# Minibinder mutations against a DUF1284 protein

The target is a DUF1284 domain-containing protein from Methanobacteriaceae.

Target sequence: MINMMENREGRGFEPLRIRAHHLLCMQGFQGLGYNEEFTKNMAWITDKILNEPFFLLEIITEADSICQHCPHLVQDKCDQEHPSGKIKSMDIQVLKNLKIKPGTLISSQEALSRTRNIPPAMVKKICGNCLWREDCLYYQEKSTP

Starting binder: QNMTKPEMFREINRDLREGRRLARDNPRALRLLDRLQAVADDREADPDIPIDTVRSQLMYIKNILQKIRVEARQQ

The predicted pose of the binder on its target:
């Protein structure tokens, strides 16, 4: 049953806010994550973005719709950010490789297409310390010679 | 079938103008259209913008325009 999620984020005239490095994570997502609440939300967002080519996104460098159901979101900020700004740094590197500015509005199809052009060496730099890298289809695909 | 980048930007700008006309009493739609206009202007100024990027933008602007048309009929 499709419930009220259709009438919330990413509908009407409100784009779905996605932090840049999550564009990579959703392509590698296999249902593994911090807890069931996180993985259910991640699965729902991933499904919309992968199956609706003209779904409007706002690409950001802060906590996003995926973060809203993450146990590491504390007072609207990711607690994994400290002390180095590590998570935001990942977003900035992705944006640089996508050649778009923070806050850019793009379609789901365009966002996914642009991630295909990120060089394997940069994916390793961006995602190499990710807890989930061994189970991430995106990372594994980019790391295969 | 194979529009050039200038032709696509002309249509994008045409669609954005129409959207603003239809949404004149809809401040949320107008704010989105302003943001979409800024993206389009930025891309039009970029000589290296890939044609597929412009095509994708034209397509989602047409989707937004359709949403505006539907909402305008509902008052």
């Amino acid at each position: 049953m499709i419930n009220m999620m259709e009438n919330r984020e990413g509908r009407g005239f409100e784009p779905l806010r996605i932090r840049a490095h999550h564009l990579l994570c959703m392509q590698g997502f296999q249902g593994l994550g911090y807890n069931e609440e996180f993985t259910k939300n991640m699965a729902w967002i991933t499904d919309k973005i992968l199956n609706e080519p003209f779904f409007l996104l706002e690409i950001i460098t802060e906590a996003d719709s995926i973060c809203q159901h993450c146990p590491h979101l504390v007072q609207d900020k990711c607690d994994q950010e400290h002390p180095s700004g590590k998570i935001k740094s990942m977003d900035i590197q992705v944006l640089k490789n996508l050649k778009i500015k923070p806050g850019t509005l793009i379609s789901s199809q365009e966002a996914l297409s642009r991630t295909r052009n990120i060089p394997p060496a940069m994916v390793k730099k961006i995602c190499g310390n990710c807890l989930w890298r061994e189970d991430c289809l995106y990372y594994q695909e980019k790391s295969t010679p | 079938q194979n529009m050039t980048k200038p032709e696509m930007f002309r249509e994008i700008n045409r669609d954005l103008r129409e959207g603003r006309r239809l949404a004149r009493d809809n401040p949320r739609a107008l704010r989105l259209l302003d943001r979409l206009q800024a993206v389009a202007d930025d891309r039009e100024a970029d000589p290296d913008i890939p044609i597929d990027t412009v095509r994708s933008q034209l397509m989602y602007i047409k989707n937004i325009l359709q949403k505006i048309r539907v909402e305008a009929r509902q008052q």

All structures and binding outcomes here are computed predictions, not experimental measurements.

## 1. What does Leu32→Lys do?

Leu32, on binder helix 2, rests against target Phe13 and Leu56. With lysine there, predicted affinity decreases sharply relative to the parent, meaning the best design so far. The mutant cannot be placed reliably on the target, probably because burying a charge against these hydrophobic residues is costly.

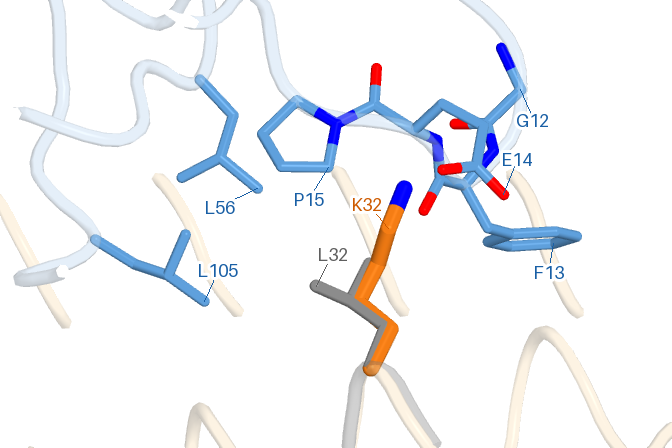
Leu32→Lys overlaid on the parent's pose, with the old side chain gray, the new one orange and target residues, including Phe13 and Leu56, blue. Only one of the repeated predictions is pictured each time, with dashes for its possible hydrogen bonds; the text goes by what most predictions agree on, which may be fewer bonds.

## 2. How does Leu32→Met + Asn63→Thr + Ile68→Met fare?

Binder Leu32 and, on helix 3, Ile68 both touch target Phe13, while Asn63 grazes target Phe54. The mutant is predicted to bind worse. Its placement is uncertain. Flexible methionines may fit around Phe13 less well than branched side chains, but no single mutation can be blamed.

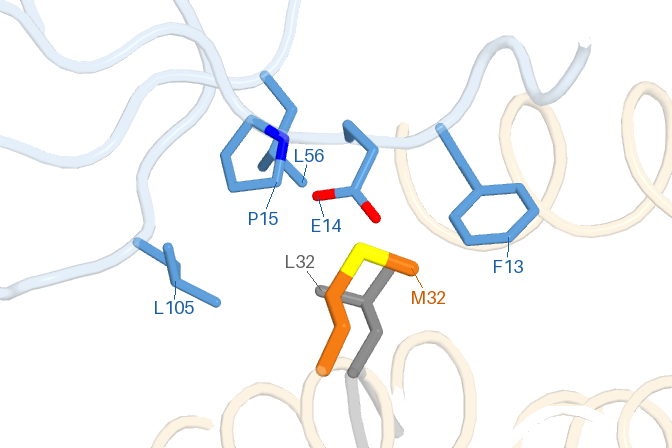
Leu32→Met beside target Phe13, Leu56 and Leu105.

## 3. What follows from Leu32→His + Arg35→Thr?

A helical turn from Leu32 and its hydrophobic contacts, binder Arg35 forms a salt bridge with target Glu58 and lies against target Leu105. Predicted affinity decreases greatly. No dependable complex emerges. Histidine may be too polar for the patch, and threonine is short and uncharged.

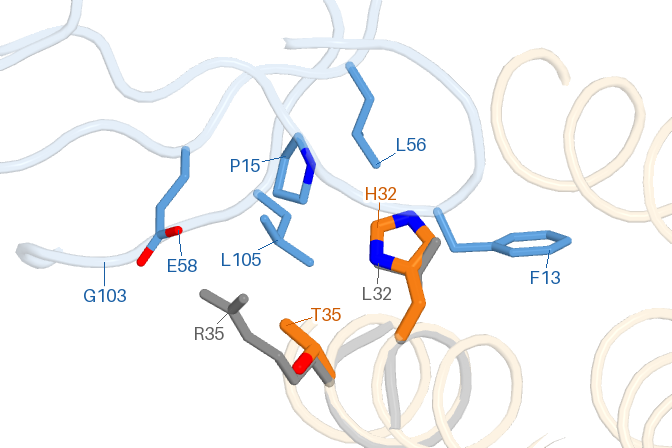
Leu32→His + Arg35→Thr overlaid on the parent's pose, with target Phe13, Glu58 and Leu105.

## 4. What happens with Arg28→Glu + Gln57→Leu?

Arg28, on binder helix 2, makes a salt bridge to target Glu14, while Gln57, on helix 3, has no lasting contact. This mutant is predicted to bind worse. Its position is unresolved. Repulsion between the glutamates is plausible, though Leu57 may contribute.

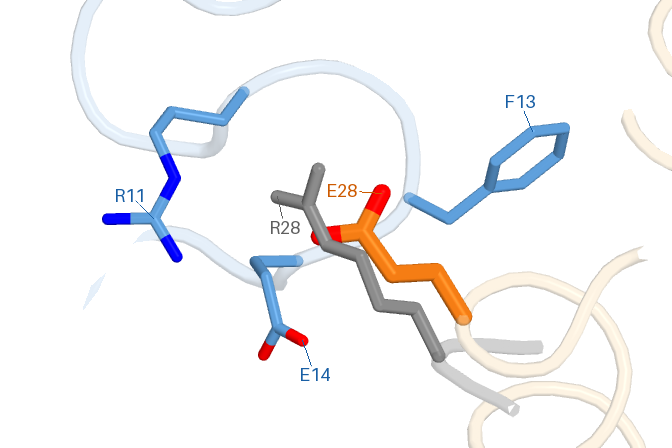
Arg28→Glu near target Arg11, Phe13 and Glu14.

## 5. How does Arg43→Glu affect binding?

Arg43, on binder helix 2, pairs with target Glu110 but also sits near the positive target Arg114. Reversing its charge brings a large decrease in predicted affinity. The new contacts are uncertain, but trading attraction to Glu110 for repulsion probably outweighs any benefit near Arg114.

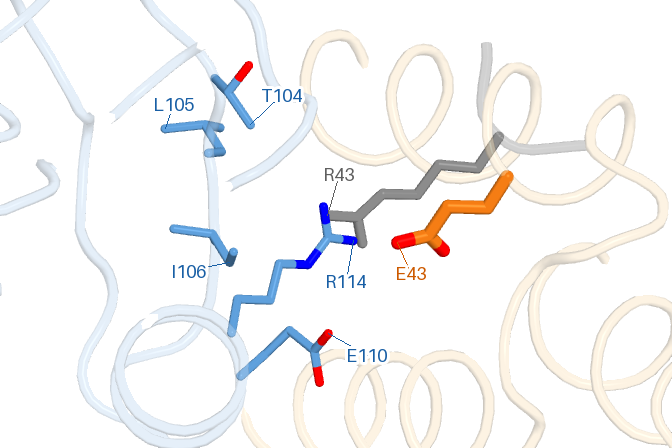
Arg43→Glu with target Glu110 and Arg114.

## 6. What does Arg28→Met change?

This mutation removes the binder charge that pairs with target Glu14. Predicted affinity is essentially unchanged, and the parent stays. Methionine lies against Glu14, suggesting that the salt bridge is dispensable or that packing makes up for it.

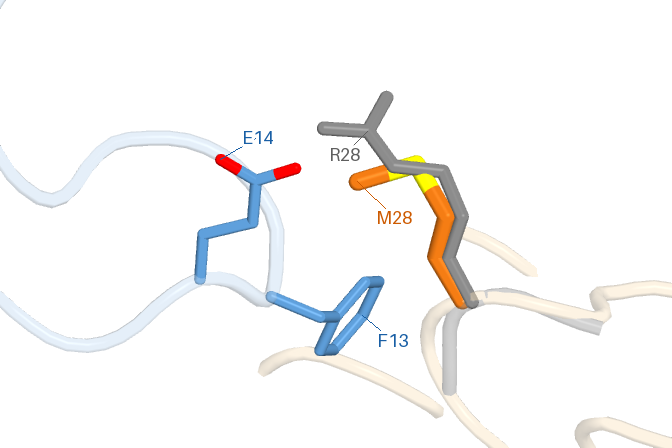
Arg28→Met beside target Phe13 and Glu14.

## 7. What is the effect of Ile68→Ala?

Binder Ile68 leans on the ring of target Phe13. The alanine mutant is predicted to bind worse. It has no reliable placement, and a methyl group is probably too small to cover the ring as isoleucine does.

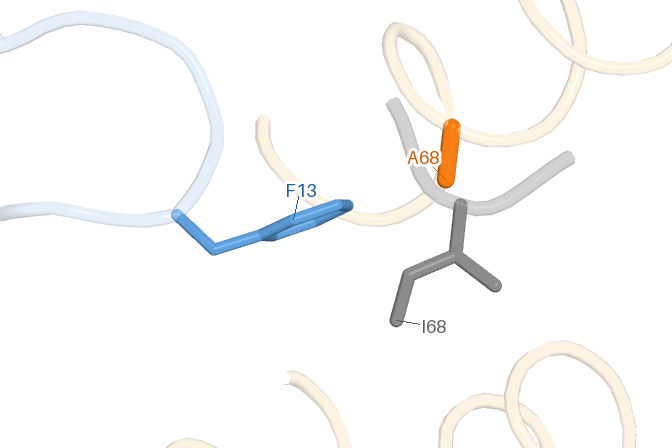
Ile68→Ala overlaid on the parent's pose, beside target Phe13.

## 8. How does Ala29→Ile + Thr53→Asp compare?

Binder Ala29, on helix 2, touches target Phe13, and Thr53, on helix 3, touches target Glu110. Predicted affinity stays about level, so neither mutation is kept. Ile29 still meets Phe13, and Asp53 gains a salt bridge to target Arg114. That gain may be offset because Asp53 lies near the negative Glu110 and binder Leu32 loses contact with target Leu56.

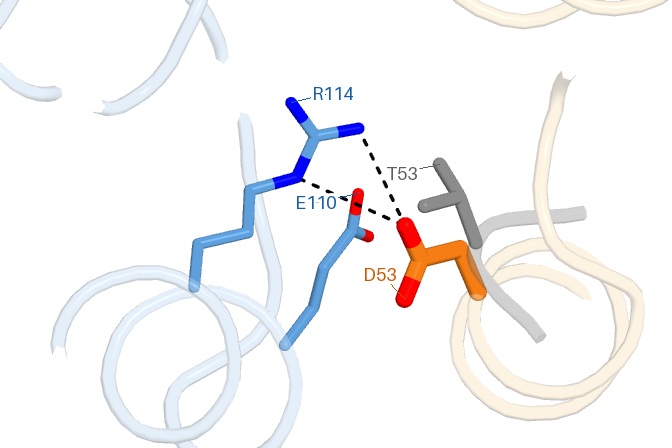
Thr53→Asp with target Glu110 and Arg114.

## 9. What comes of Ala29→Ser + Tyr60→Met?

Binder Ala29 contacts target Phe13. Tyr60, on binder helix 3, lies against target Phe54, Leu56, Ile106 and Ser107 and hydrogen-bonds to the backbone of target Leu105. Predicted affinity increases greatly, and this mutant becomes the parent.

Met60 keeps the packing without the hydrogen bond, while Ser29 only brushes target Gly12 and Phe13. Binder Ser56 gains a hydrogen bond to target Gln109, and binder Ile64 now reaches target Leu56. The slimmer methionine may let helix 3 settle more snugly, although neither mutation is tested alone.

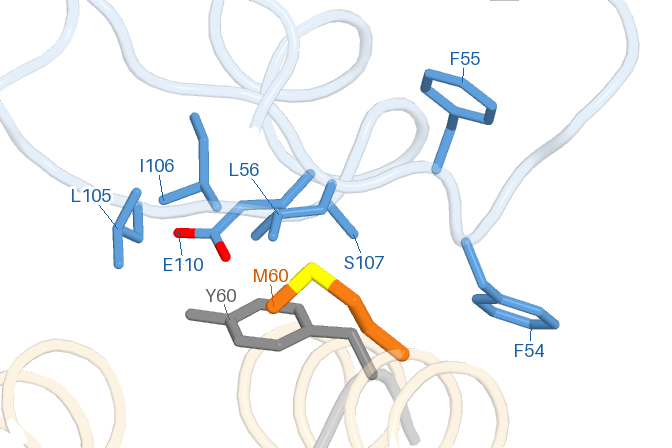
Tyr60→Met among target Phe54, Leu56, Ile106 and Ser107.

## 10. What does Met60→Arg + Glu71→Lys do?

Binder Met60 occupies the largely hydrophobic patch around target Phe54 and Leu56, and Glu71, further along helix 3, touches target Phe13. The mutant is predicted to bind far worse. No trustworthy arrangement results. Arginine's charge probably suits the patch poorly, though Lys71 may also matter.

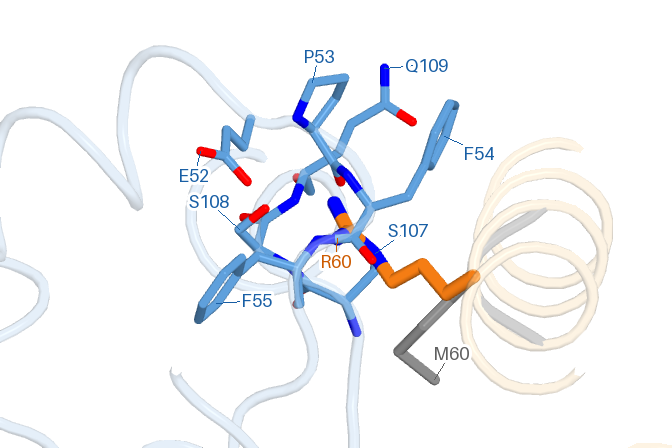
Met60→Arg overlaid on the parent's pose, near target Phe54, Ser107 and Gln109.

## 11. How does Arg28→Asn + Ser56→Trp + Met59→Ile fare?

In this parent, Arg28 rests on target Glu14. On binder helix 3, Ser56 hydrogen-bonds to target Ser107 and Gln109, and Met59 touches target Phe54. Predicted affinity decreases.

Asn28 has no steady partner, Ile59 still meets Phe54, and Trp56 spreads over target Phe54, Gln109, Glu110 and Ser113 without serine's hydrogen bonds. Binder Met60 and Ile64 lose target Phe54 and Leu56, respectively, so the bulky tryptophan may be wedging the helix away.

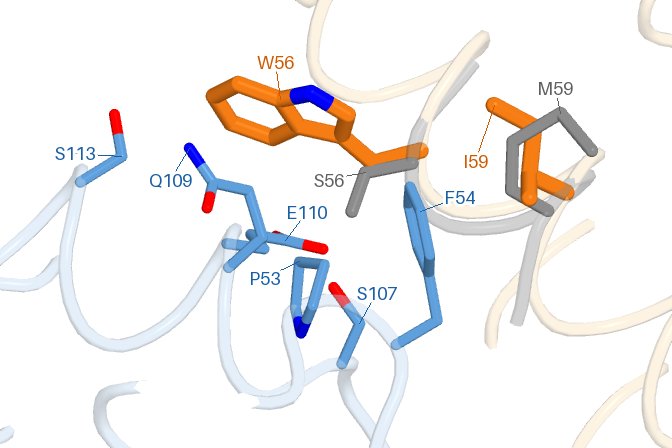
Ser56→Trp + Met59→Ile with target Phe54, Gln109, Glu110 and Ser113.

## 12. What happens with Thr53→Ser?

Binder Thr53 sits against target Glu110. The serine mutant is predicted to bind better and becomes the parent. Ser53 keeps that contact and adds a hydrogen bond to Glu110, perhaps because its hydroxyl turns more freely without threonine's methyl group.

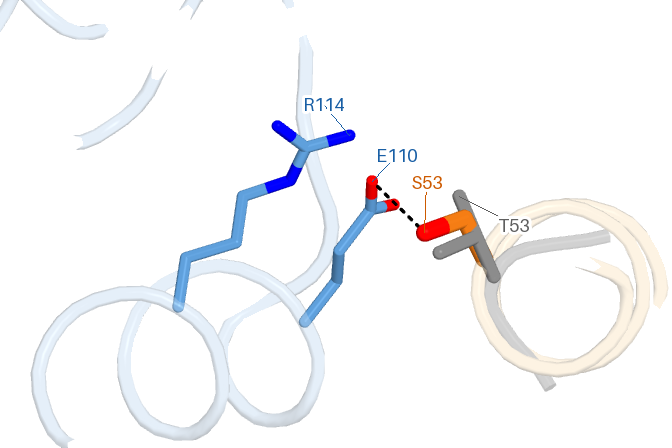
Thr53→Ser near target Glu110 and Arg114.

## 13. What follows from Arg28→Gln + Arg55→Tyr + Glu71→Trp?

Here binder Arg28 packs and pairs with target Glu14, Arg55 on helix 3 has no regular contact, and Glu71 lies against target Arg11. Predicted affinity increases, and all three mutations carry forward. The new contacts are faint: Gln28 skims target Arg11 and Gly12, Tyr55 target Phe54, and Trp71 target Arg11. They do not explain the gain.

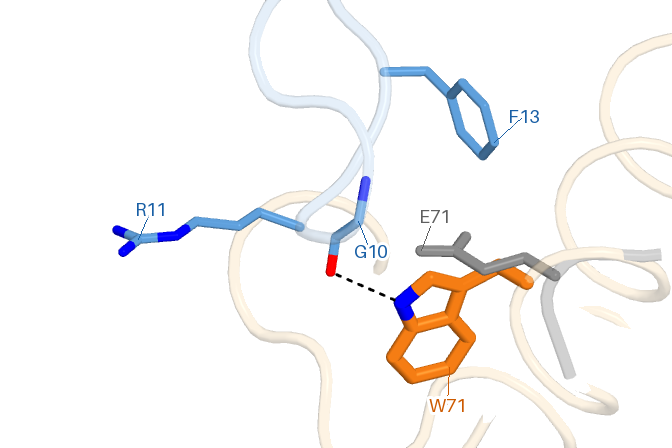
Glu71→Trp with target Gly10, Arg11 and Phe13.

## 14. How does Asn26→Leu + Ser53→Ala + Ser56→Glu compare?

Asn26, in a binder loop, hydrogen-bonds to the backbone of target Arg11. Binder Ser53 and Ser56 bond to target Glu110 and Gln109, respectively. Predicted affinity decreases steeply. The complex is poorly defined. Leucine and alanine cannot make side-chain hydrogen bonds, and Glu56 may repel Glu110, so any of the mutations could contribute.

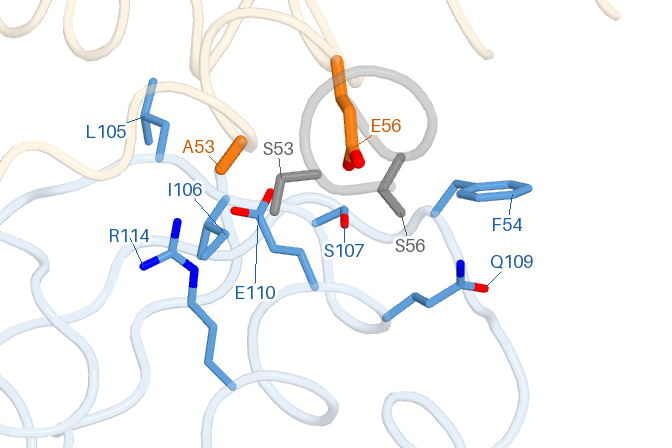
Ser53→Ala + Ser56→Glu overlaid on the parent's pose, with target Phe54, Gln109 and Glu110.

## 15. What comes of Gln28→Met + Leu36→Gly + Ile49→Thr?

Leu36, on binder helix 2, presses against target Leu105. Binder Gln28 grazes target Arg11 and Gly12, and loop residue Ile49 grazes target Arg114. This mutant is predicted to bind much worse.

Met28 meets target Glu14, but Gly36 scarcely reaches Leu105, Thr49 has no stable contact, and binder Met60 loses target Phe54. Since Met28 is tolerated in an earlier parent, glycine is a likelier cause: it removes packing and tends to destabilize helices. Thr49 cannot be ruled out.

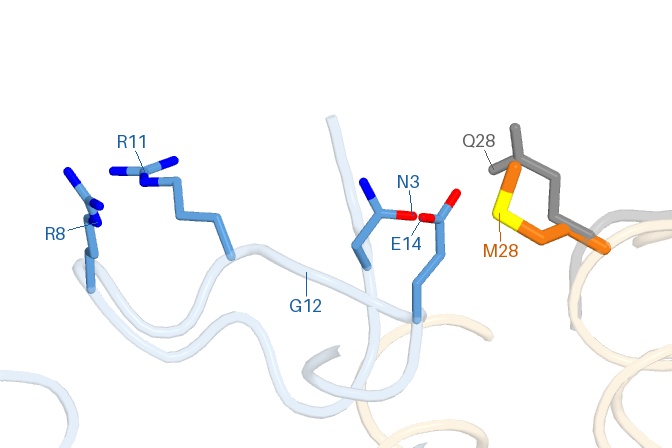
Gln28→Met near target Arg11, Gly12 and Glu14.

## 16. What does Arg35→Leu change?

Binder Arg35 pairs with target Glu58, hydrogen-bonds to the backbone of target Gly103 and lies along target Leu105. With leucine, predicted affinity decreases sharply. The binding geometry is uncertain. Leucine can pack but cannot make either polar interaction, which probably accounts for the loss.

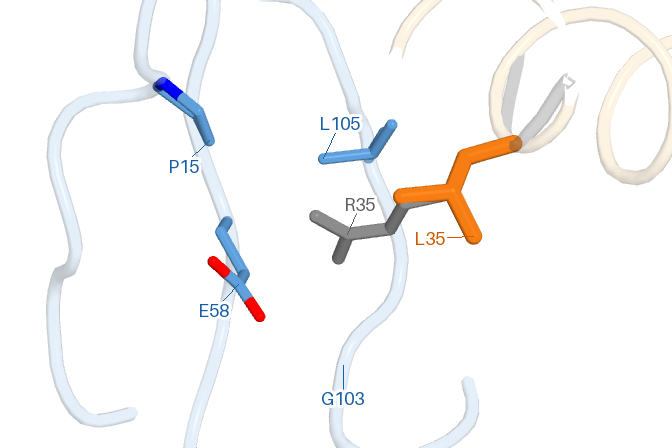
Arg35→Leu overlaid on the parent's pose, with target Glu58, Gly103 and Leu105.

## What this target wants from a binder

Mutant 13 is the best overall and is predicted to bind far better than the start, with a confidently modelled interface. It carries Arg28→Gln + Ala29→Ser + Thr53→Ser + Arg55→Tyr + Tyr60→Met + Glu71→Trp.

Final binder: QNMTKPEMFREINRDLREGRRLARDNPQSLRLLDRLQAVADDREADPDIPIDSVYSQLMMIKNILQKIRVWARQQ

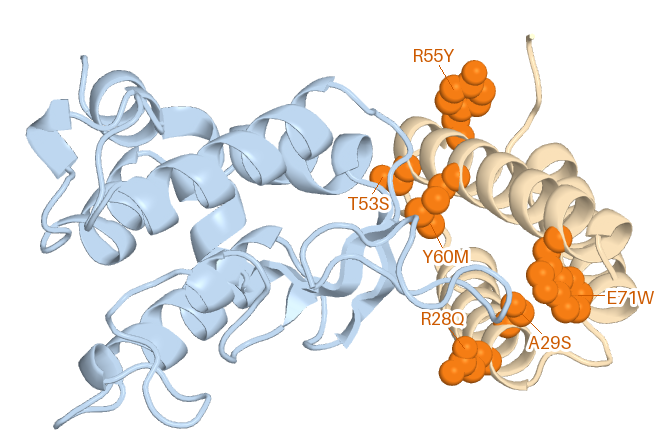
The final complex, with the target pale blue, the binder pale orange and side chains that differ from the start as orange spheres.

The predictions favor a hydrophobic binder face: Leu32 and Ile68 on target Phe13, Leu36 on target Leu105, and Met59, Met60 and Ile64 across target Phe54 and Leu56. At position 60, methionine is preferred to tyrosine, at least alongside Ser29.

Around that face, they favor binder Arg35 and Arg43 opposite target Glu58 and Glu110, and small hydrogen-bonding side chains at binder positions 26, 53 and 56. Position 28 tolerates losing its charge.

They disfavor lysine at binder position 32, a reversed charge at 43, losing arginine at 35 and shrinking Ile68. With less certainty, the combined mutants also argue against negative charge at 28, arginine at 60, a bulky or acidic residue at 56 and glycine at 36.